# Side-chain swaps in a minibinder against a transcriptional regulator

A phenylalanine on a loop of the target, a transcriptional regulator, lay at the heart of this site, where distant parts of a 94-residue helical minibinder converged. All structures here were computer models, and every effect on binding was predicted from them rather than measured.

Target sequence: MHLDGYQYEVVEEFREGFNQETLEERYSDVLQKYDYIFGDWGYGQLRLRGFYEDKNPKATFDTKIGTIHDYILEFCNFGCAYFLIKKLGKIQVQPTPPVEVEEPPVEQNEESETK

Starting binder: MSVQDFIEILKKYKKLKDMEAAIKEVEEMAKQQVIDQGFSSENELRDLREALEVMKSLIRKFFSGELSLEESRKALRETYRKAHEEIVKDYRNQ

A model of the two together, with the target as the first chain:
Amino acid sequence: MHLDGYQYEVVEEFREGFNQETLEERYSDVLQKYDYIFGDWGYGQLRLRGFYEDKNPKATFDTKIGTIHDYILEFCNFGCAYFLIKKLGKIQVQPTPPVEVEEPPVEQNEESETK
Amino acid sequence: MSVQDFIEILKKYKKLKDMEAAIKEVEEMAKQQVIDQGFSSENELRDLREALEVMKSLIRKFFSGELSLEESRKALRETYRKAHEEIVKDYRNQ
């Protein structure tokens, strides 16, 4: 699935907590830097939180993905629906076939007319 | 409710010196959670009721001085950990 110019994969979902439309409504680009986005429905509306891979140098103790289940127990409404998505990479524009038009010097083509 | 919500209830009603109001509030939050999250299986309802009874017991121990605030947090967190494992197991078996 796509979000903010990146591809994401739903890697965990509980009680059908993933909803693309609501995710897009609640999303903020401050979340783009994270490797994961976690969303929960415990308090009536979708809440989002970012996590890093444990080995990511940006991770602090409380943003490592290895702590997510501790987060769920402490801060999420018991038994609530939730999801976890993982950023895979930037959305890839389908490459156009390489053609002479992509090369800036059209003058190269004009030179071929002399021969 | 979350473990954090429970702790805030303990702090609030300790200041107000009103243990029964704390008990009533956790009961009402449990009732509302059944409605909001659509708990319907006998196992889901039983697990929530068991968690609720642990919360009431912890409230009484906290107000009596038997448990500190942090001891109450740890006890509820362990209750939630065990119950969460059972809920996920039931969900996967559907």

That phenylalanine was target Phe78. The site also offered the rings of Phe14 and Tyr43, the positive charge of Arg15, and a helix bearing the acidic Asp70 and Glu74. Each trial made two swaps in the current lead, initially the starting binder. Below, residues belong to the binder unless labelled as the target's.

Trial 1. The variant with Phe39 to Glu and Arg73 to Lys was predicted to bind about as well as the start. Phe39, in a loop, had only grazed the target, and glutamate found no lasting partner. On helix 4, lysine kept the salt bridge to target Glu74, suggesting that either positive side chain could serve. Neither swap was retained.

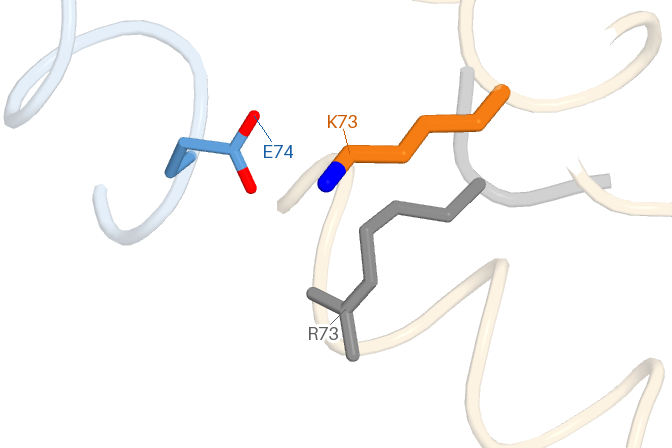
Arg73 to Lys beside target Glu74, with the old side chain in gray, the new one in orange and the target in blue. Throughout, dashed lines are the polar contacts of just the one model drawn; the text goes by what most predictions agree on, which may be fewer bonds.

Trial 2. For Ser2 to Thr with Arg81 to Lys, the computed verdict was a loss. Threonine, in the N-terminal loop, still lay against target Phe75 and Cys76, but traded serine's hydrogen bonds to target Tyr43 for a backbone bond to target Asn77. Lys81 preserved helix 4's contact with target Leu73, so position 2 seemed the likelier cause.

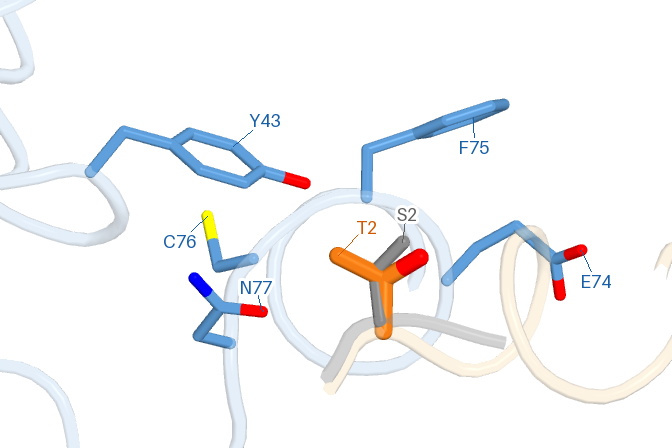
Ser2 to Thr, with target Tyr43 and Glu74 through Asn77.

Trial 3. Predicted binding after Gln33 to Phe and Ile87 to Val was about the same. On helix 2, phenylalanine replaced hydrogen bonds to target Asn77 and Phe78 with packing along that loop. On helix 4, the shorter valine kept target Phe14 but no longer reached target Phe78. Gains and losses may have cancelled, and the start remained the current lead.

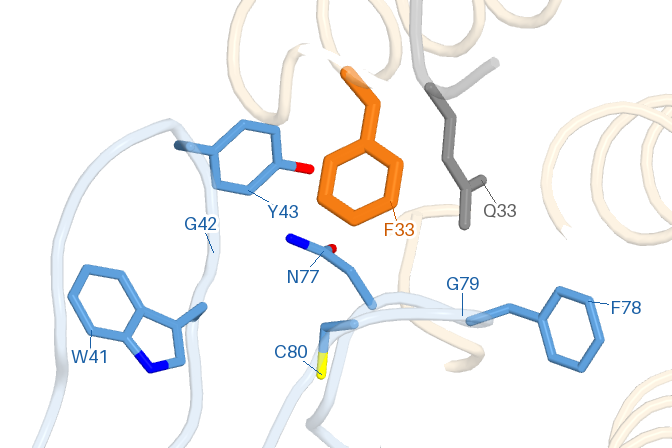
Gln33 to Phe, with target Trp41 through Tyr43 and Asn77 through Cys80.

Trial 4. The variant with Gln33 to Asn and Phe39 to Tyr was predicted to bind better, and became the current lead. Asn33 gave up glutamine's hydrogen bonds. Tyr39, however, settled against target Arg15 and Gly79 and hydrogen-bonded to the backbone of target Phe78 and Gly79. Loops often leave backbone groups free for a partner, so the added hydroxyl plausibly anchored a loose ring, although neither swap was tested alone.

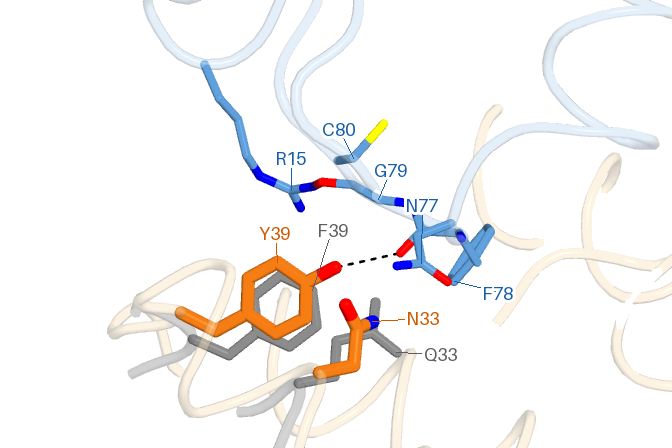
Phe39 to Tyr and Gln33 to Asn, with target Arg15 and Asn77 through Cys80.

Trial 5. For Met1 to Leu with Val3 to Asn, the verdict was a large predicted loss. Met1 had bonded through its backbone to target Asn77 and Phe78, while Val3, opening helix 1, rested on target Leu73 and Glu74. The variant could not be placed reliably on the target, so there were no trustworthy new contacts to explain the drop.

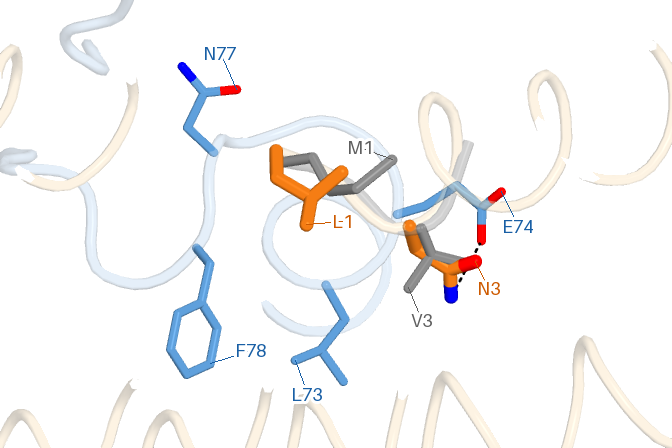
Met1 to Leu and Val3 to Asn, with target Leu73, Glu74, Asn77 and Phe78.

Trial 6. Modelled binding after Ser2 to Asp and Asn33 to Val was far weaker. Aspartate kept the hydrogen bond to target Tyr43 but lost the one to the backbone of target Glu74. A carboxylate cannot donate a hydrogen bond as serine does, and this one may also have repelled that glutamate. Val33, like the asparagine before it, hardly met the target.

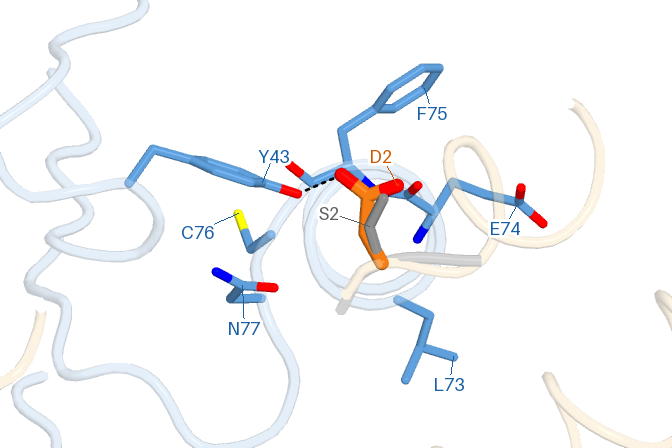
Ser2 to Asp, with target Tyr43 and Leu73 through Asn77.

Trial 7. The variant with Met1 to Ser and Tyr80 to Ser was expected to bind much worse. Ser1 preserved the backbone hydrogen bonds, and Ser80, on helix 4, still touched target Phe78. Serine offers an aromatic ring far less surface than tyrosine does, which may have mattered. Elsewhere, Ser2 lost hydrogen bonds to target Tyr43 and Glu74.

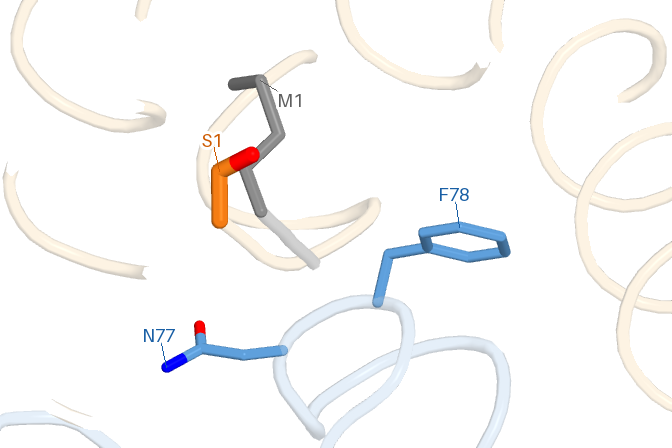
Met1 to Ser, with target Asn77 and Phe78.

Trial 8. Ser2 to Asn with Tyr39 to Lys came out as a predicted loss. Asparagine bonded to the backbone of target Phe75 in place of serine's partners, target Tyr43 and Glu74. Lysine made no stable contact, forfeiting tyrosine's packing and hydrogen bonds, perhaps partly because target Arg15 carried the same charge. Either swap could have been costly.

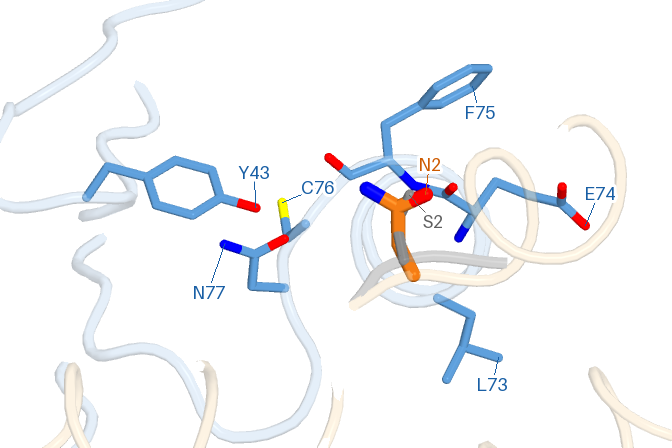
Ser2 to Asn, with target Tyr43 and Leu73 through Asn77.

Trial 9. Computed binding after Tyr80 to Glu and Ala83 to Ser was weaker. Both original helix 4 residues had leaned on target Phe78. Glu80 still did, and also reached target Leu73, whereas Ser83 lost contact. A charge and a hydroxyl were probably poorer neighbours for that nonpolar ring than the aromatic and methyl groups they replaced.

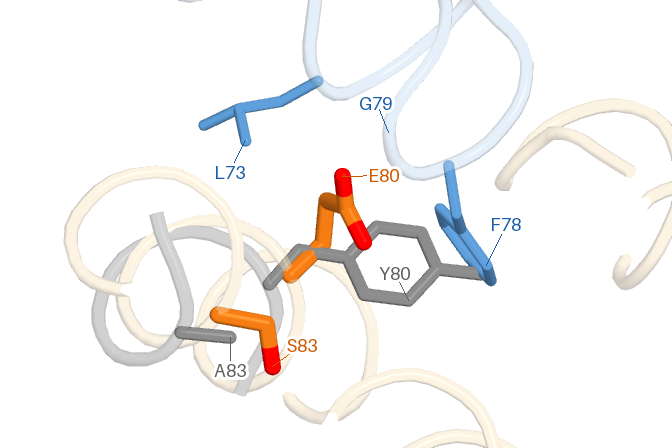
Tyr80 to Glu and Ala83 to Ser, with target Leu73, Phe78 and Gly79.

Trial 10. The variant with Met1 to Gln and Arg73 to Gly was predicted to bind worse. Gln1 kept the backbone bond to target Asn77 but lost that to target Phe78. Glycine removed the salt bridge to target Glu74, and nearby Arg77 lost its bridge to target Asp70. Reduced charge pairing was a plausible cause, and glycine also tends to destabilize helices.

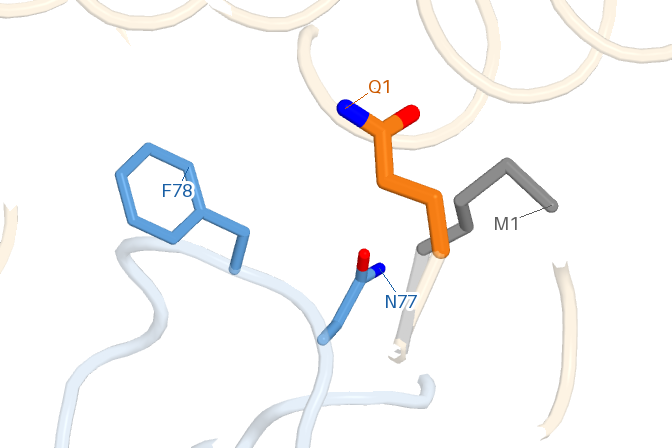
Met1 to Gln, with target Asn77 and Phe78.

Trial 11. For Ser2 to Leu with Arg77 to His, the computed verdict was a heavy loss. Leucine retained serine's packing without its hydrogen bonds. Histidine, shorter than arginine and mostly uncharged, touched target Leu73 instead of bridging from helix 4 to target Asp70 and Glu74. Gln4 also let go of target Glu74 and Phe75, suggesting a broadly loosened hold on the acidic helix.

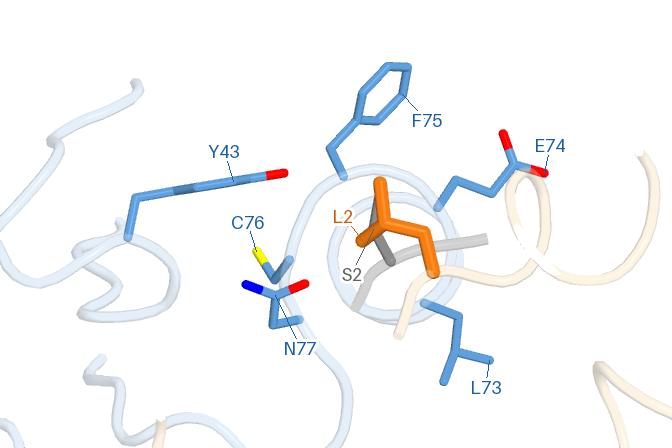
Ser2 to Leu, with target Tyr43 and Leu73 through Asn77.

Trial 12. Predicted binding after His84 to Phe and Ile87 to Val was weaker. His84, on helix 4, had only skimmed the target, whereas phenylalanine packed against target Phe14 and Tyr82. Valine kept isoleucine's contact with target Phe14. These local contacts did not explain the decline, though Ser2 lost hydrogen bonds to target Tyr43 and Glu74.

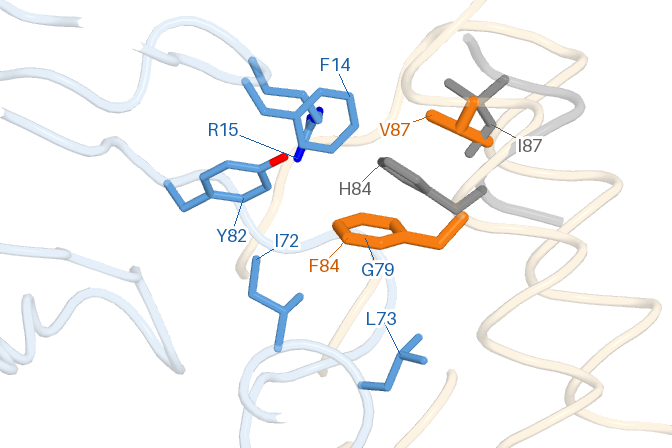
His84 to Phe and Ile87 to Val, with target residues including Phe14, Leu73 and Tyr82.

Trial 13. The variant with Asp5 to Phe and Tyr91 to Phe was expected to bind less well. Asp5, on helix 1, had packed against and hydrogen-bonded to target Tyr43, but its replacement found no steady partner. Phe91, on helix 4, stayed on target Phe14 and added target Arg15. The contacts pointed toward position 5, without ruling out a cost from removing the Tyr91 hydroxyl.

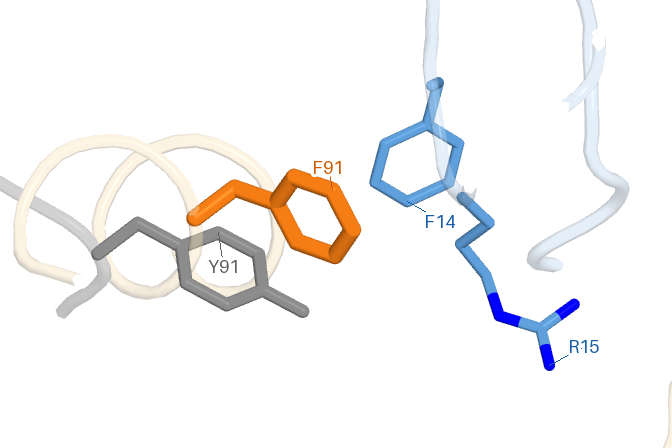
Tyr91 to Phe, with target Phe14 and Arg15.

Trial 14. Val3 to Arg with Tyr80 to Ser came out as a large predicted loss. Arginine gained a salt bridge to target Glu74 but surrendered valine's packing and backbone bond with target Leu73. Ser80 scarcely reached target Phe78. Both variants containing Ser80 had now fallen steeply, which implicated the missing ring without isolating it.

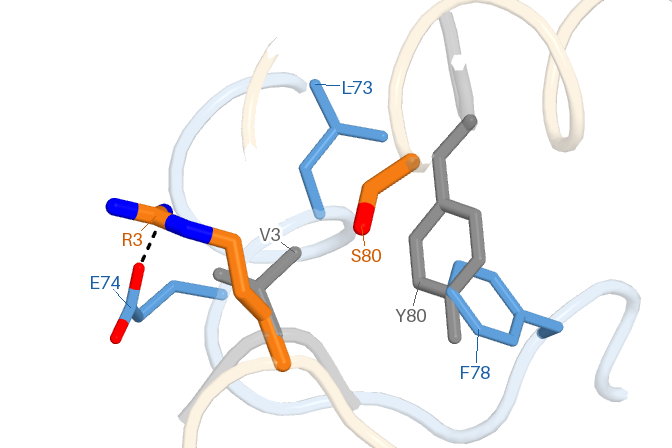
Val3 to Arg and Tyr80 to Ser, with target Leu73, Glu74 and Phe78.

Trial 15. Modelled binding after Asp47 to Ala and Ile87 to Met was stronger, and both swaps joined the current lead. Ile87 had been resting on target Phe14 alone, while the longer, flexible methionine spanned target Phe14 and Phe78. Position 47, on helix 3, only brushed target Phe78 before and after, but removing a charge near that ring may also have helped.

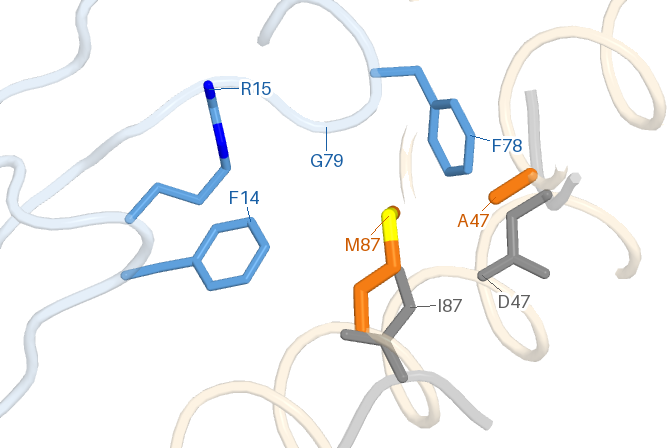
Ile87 to Met and Asp47 to Ala, with target Phe14, Arg15, Phe78 and Gly79.

Trial 16. The variant with Ala47 to Ile and Tyr80 to Ile was predicted to bind worse. Ile47 remained at the fringe of target Phe78 despite its bulk. Ile80 kept that ring as a partner and added target Leu73, so the contacts gave no clear explanation. A branched aliphatic group may have fitted the ring less well than tyrosine.

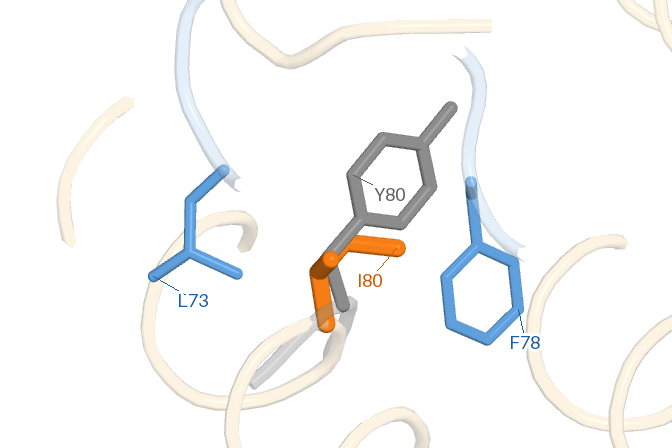
Tyr80 to Ile, with target Leu73 and Phe78.

Trial 17. For Asp5 to Thr with Gln37 to Leu, the computed verdict was roughly neutral, and the current lead stood. Threonine lost the hydrogen bond and most of the contact with target Tyr43. Leucine, on helix 2, preserved glutamine's backbone bond to target Arg15 and its packing against target Cys80. The Asp5 bond therefore looked dispensable, unless leucine compensated for it.

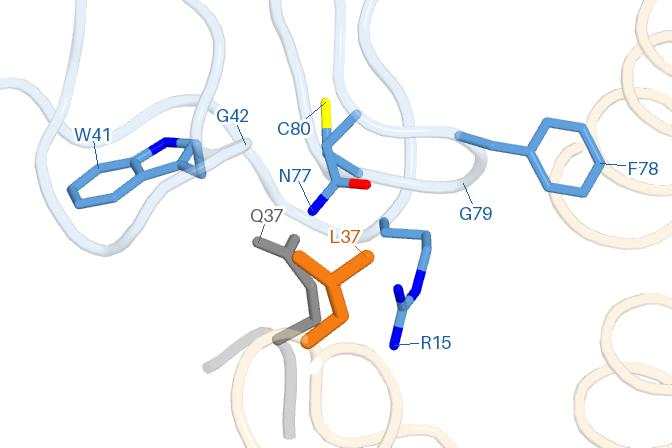
Gln37 to Leu, with target Arg15, Trp41, Gly42 and Asn77 through Cys80.

Trial 18. Predicted binding after Gln37 to Asp and Val88 to Phe was weaker. Aspartate left target Cys80 for target Gly42 and bonded to the backbone of target Tyr43 and Gly44. Phe88, on helix 4, met target Phe14 as valine had. Meanwhile Ser2, Asp5 and Asn33 lost hydrogen bonds, which may have outweighed the new contacts.

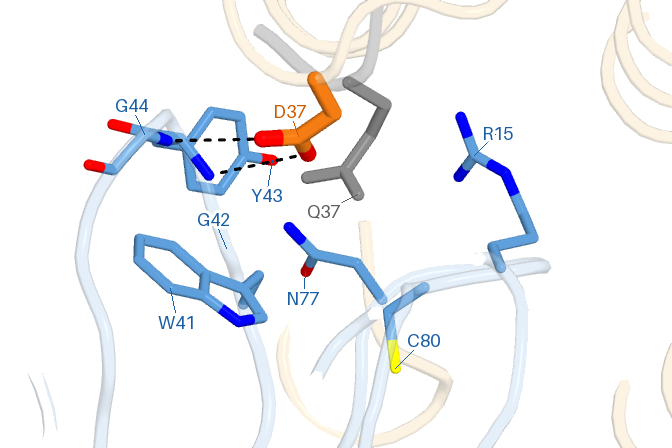
Gln37 to Asp, with target Arg15, Trp41 through Gly44, Asn77 and Cys80.

The best design overall came from trial 15 and was predicted to bind far better than the start. It carried Gln33 to Asn, Phe39 to Tyr, Asp47 to Ala and Ile87 to Met.

Final binder: MSVQDFIEILKKYKKLKDMEAAIKEVEEMAKQNVIDQGYSSENELRALREALEVMKSLIRKFFSGELSLEESRKALRETYRKAHEEMVKDYRNQ

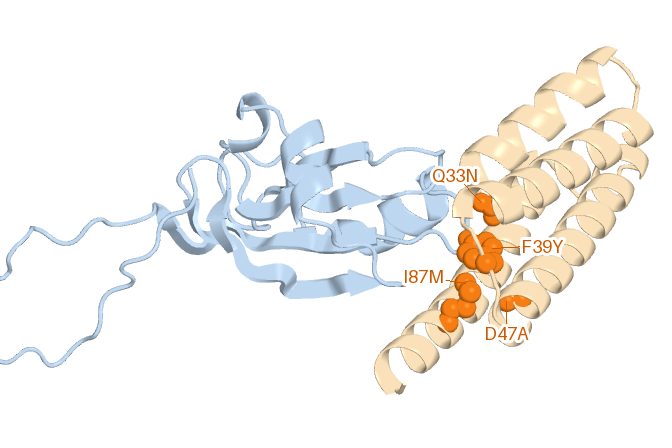
The final complex, with the target in pale blue, the binder in pale orange and side chains that differ from the start as orange spheres.

Against this target, the predictions favored a largely nonpolar enclosure for target Phe78, built from Leu48, Ala51, Tyr80, Ala83 and Met87, with Met87, Val88 and Tyr91 covering target Phe14. They favored tyrosine at position 39, able both to pack and to hydrogen-bond with the target loop, and positive side chains at 73 and 77 facing the acidic helix. At the N-terminus, where backbone bonds supplied much of the contact, they favored a small hydrogen-bond donor at 2 and valine at 3.

Because swaps came in pairs, these preferences remained inferences. Lysine at 73, threonine at 5 and leucine at 37 appeared tolerated. The predictions went against variants that enlarged Ser2, replaced Met1, Val3 or Tyr80, or removed the positive charge at 73 or 77, even when new contacts formed elsewhere.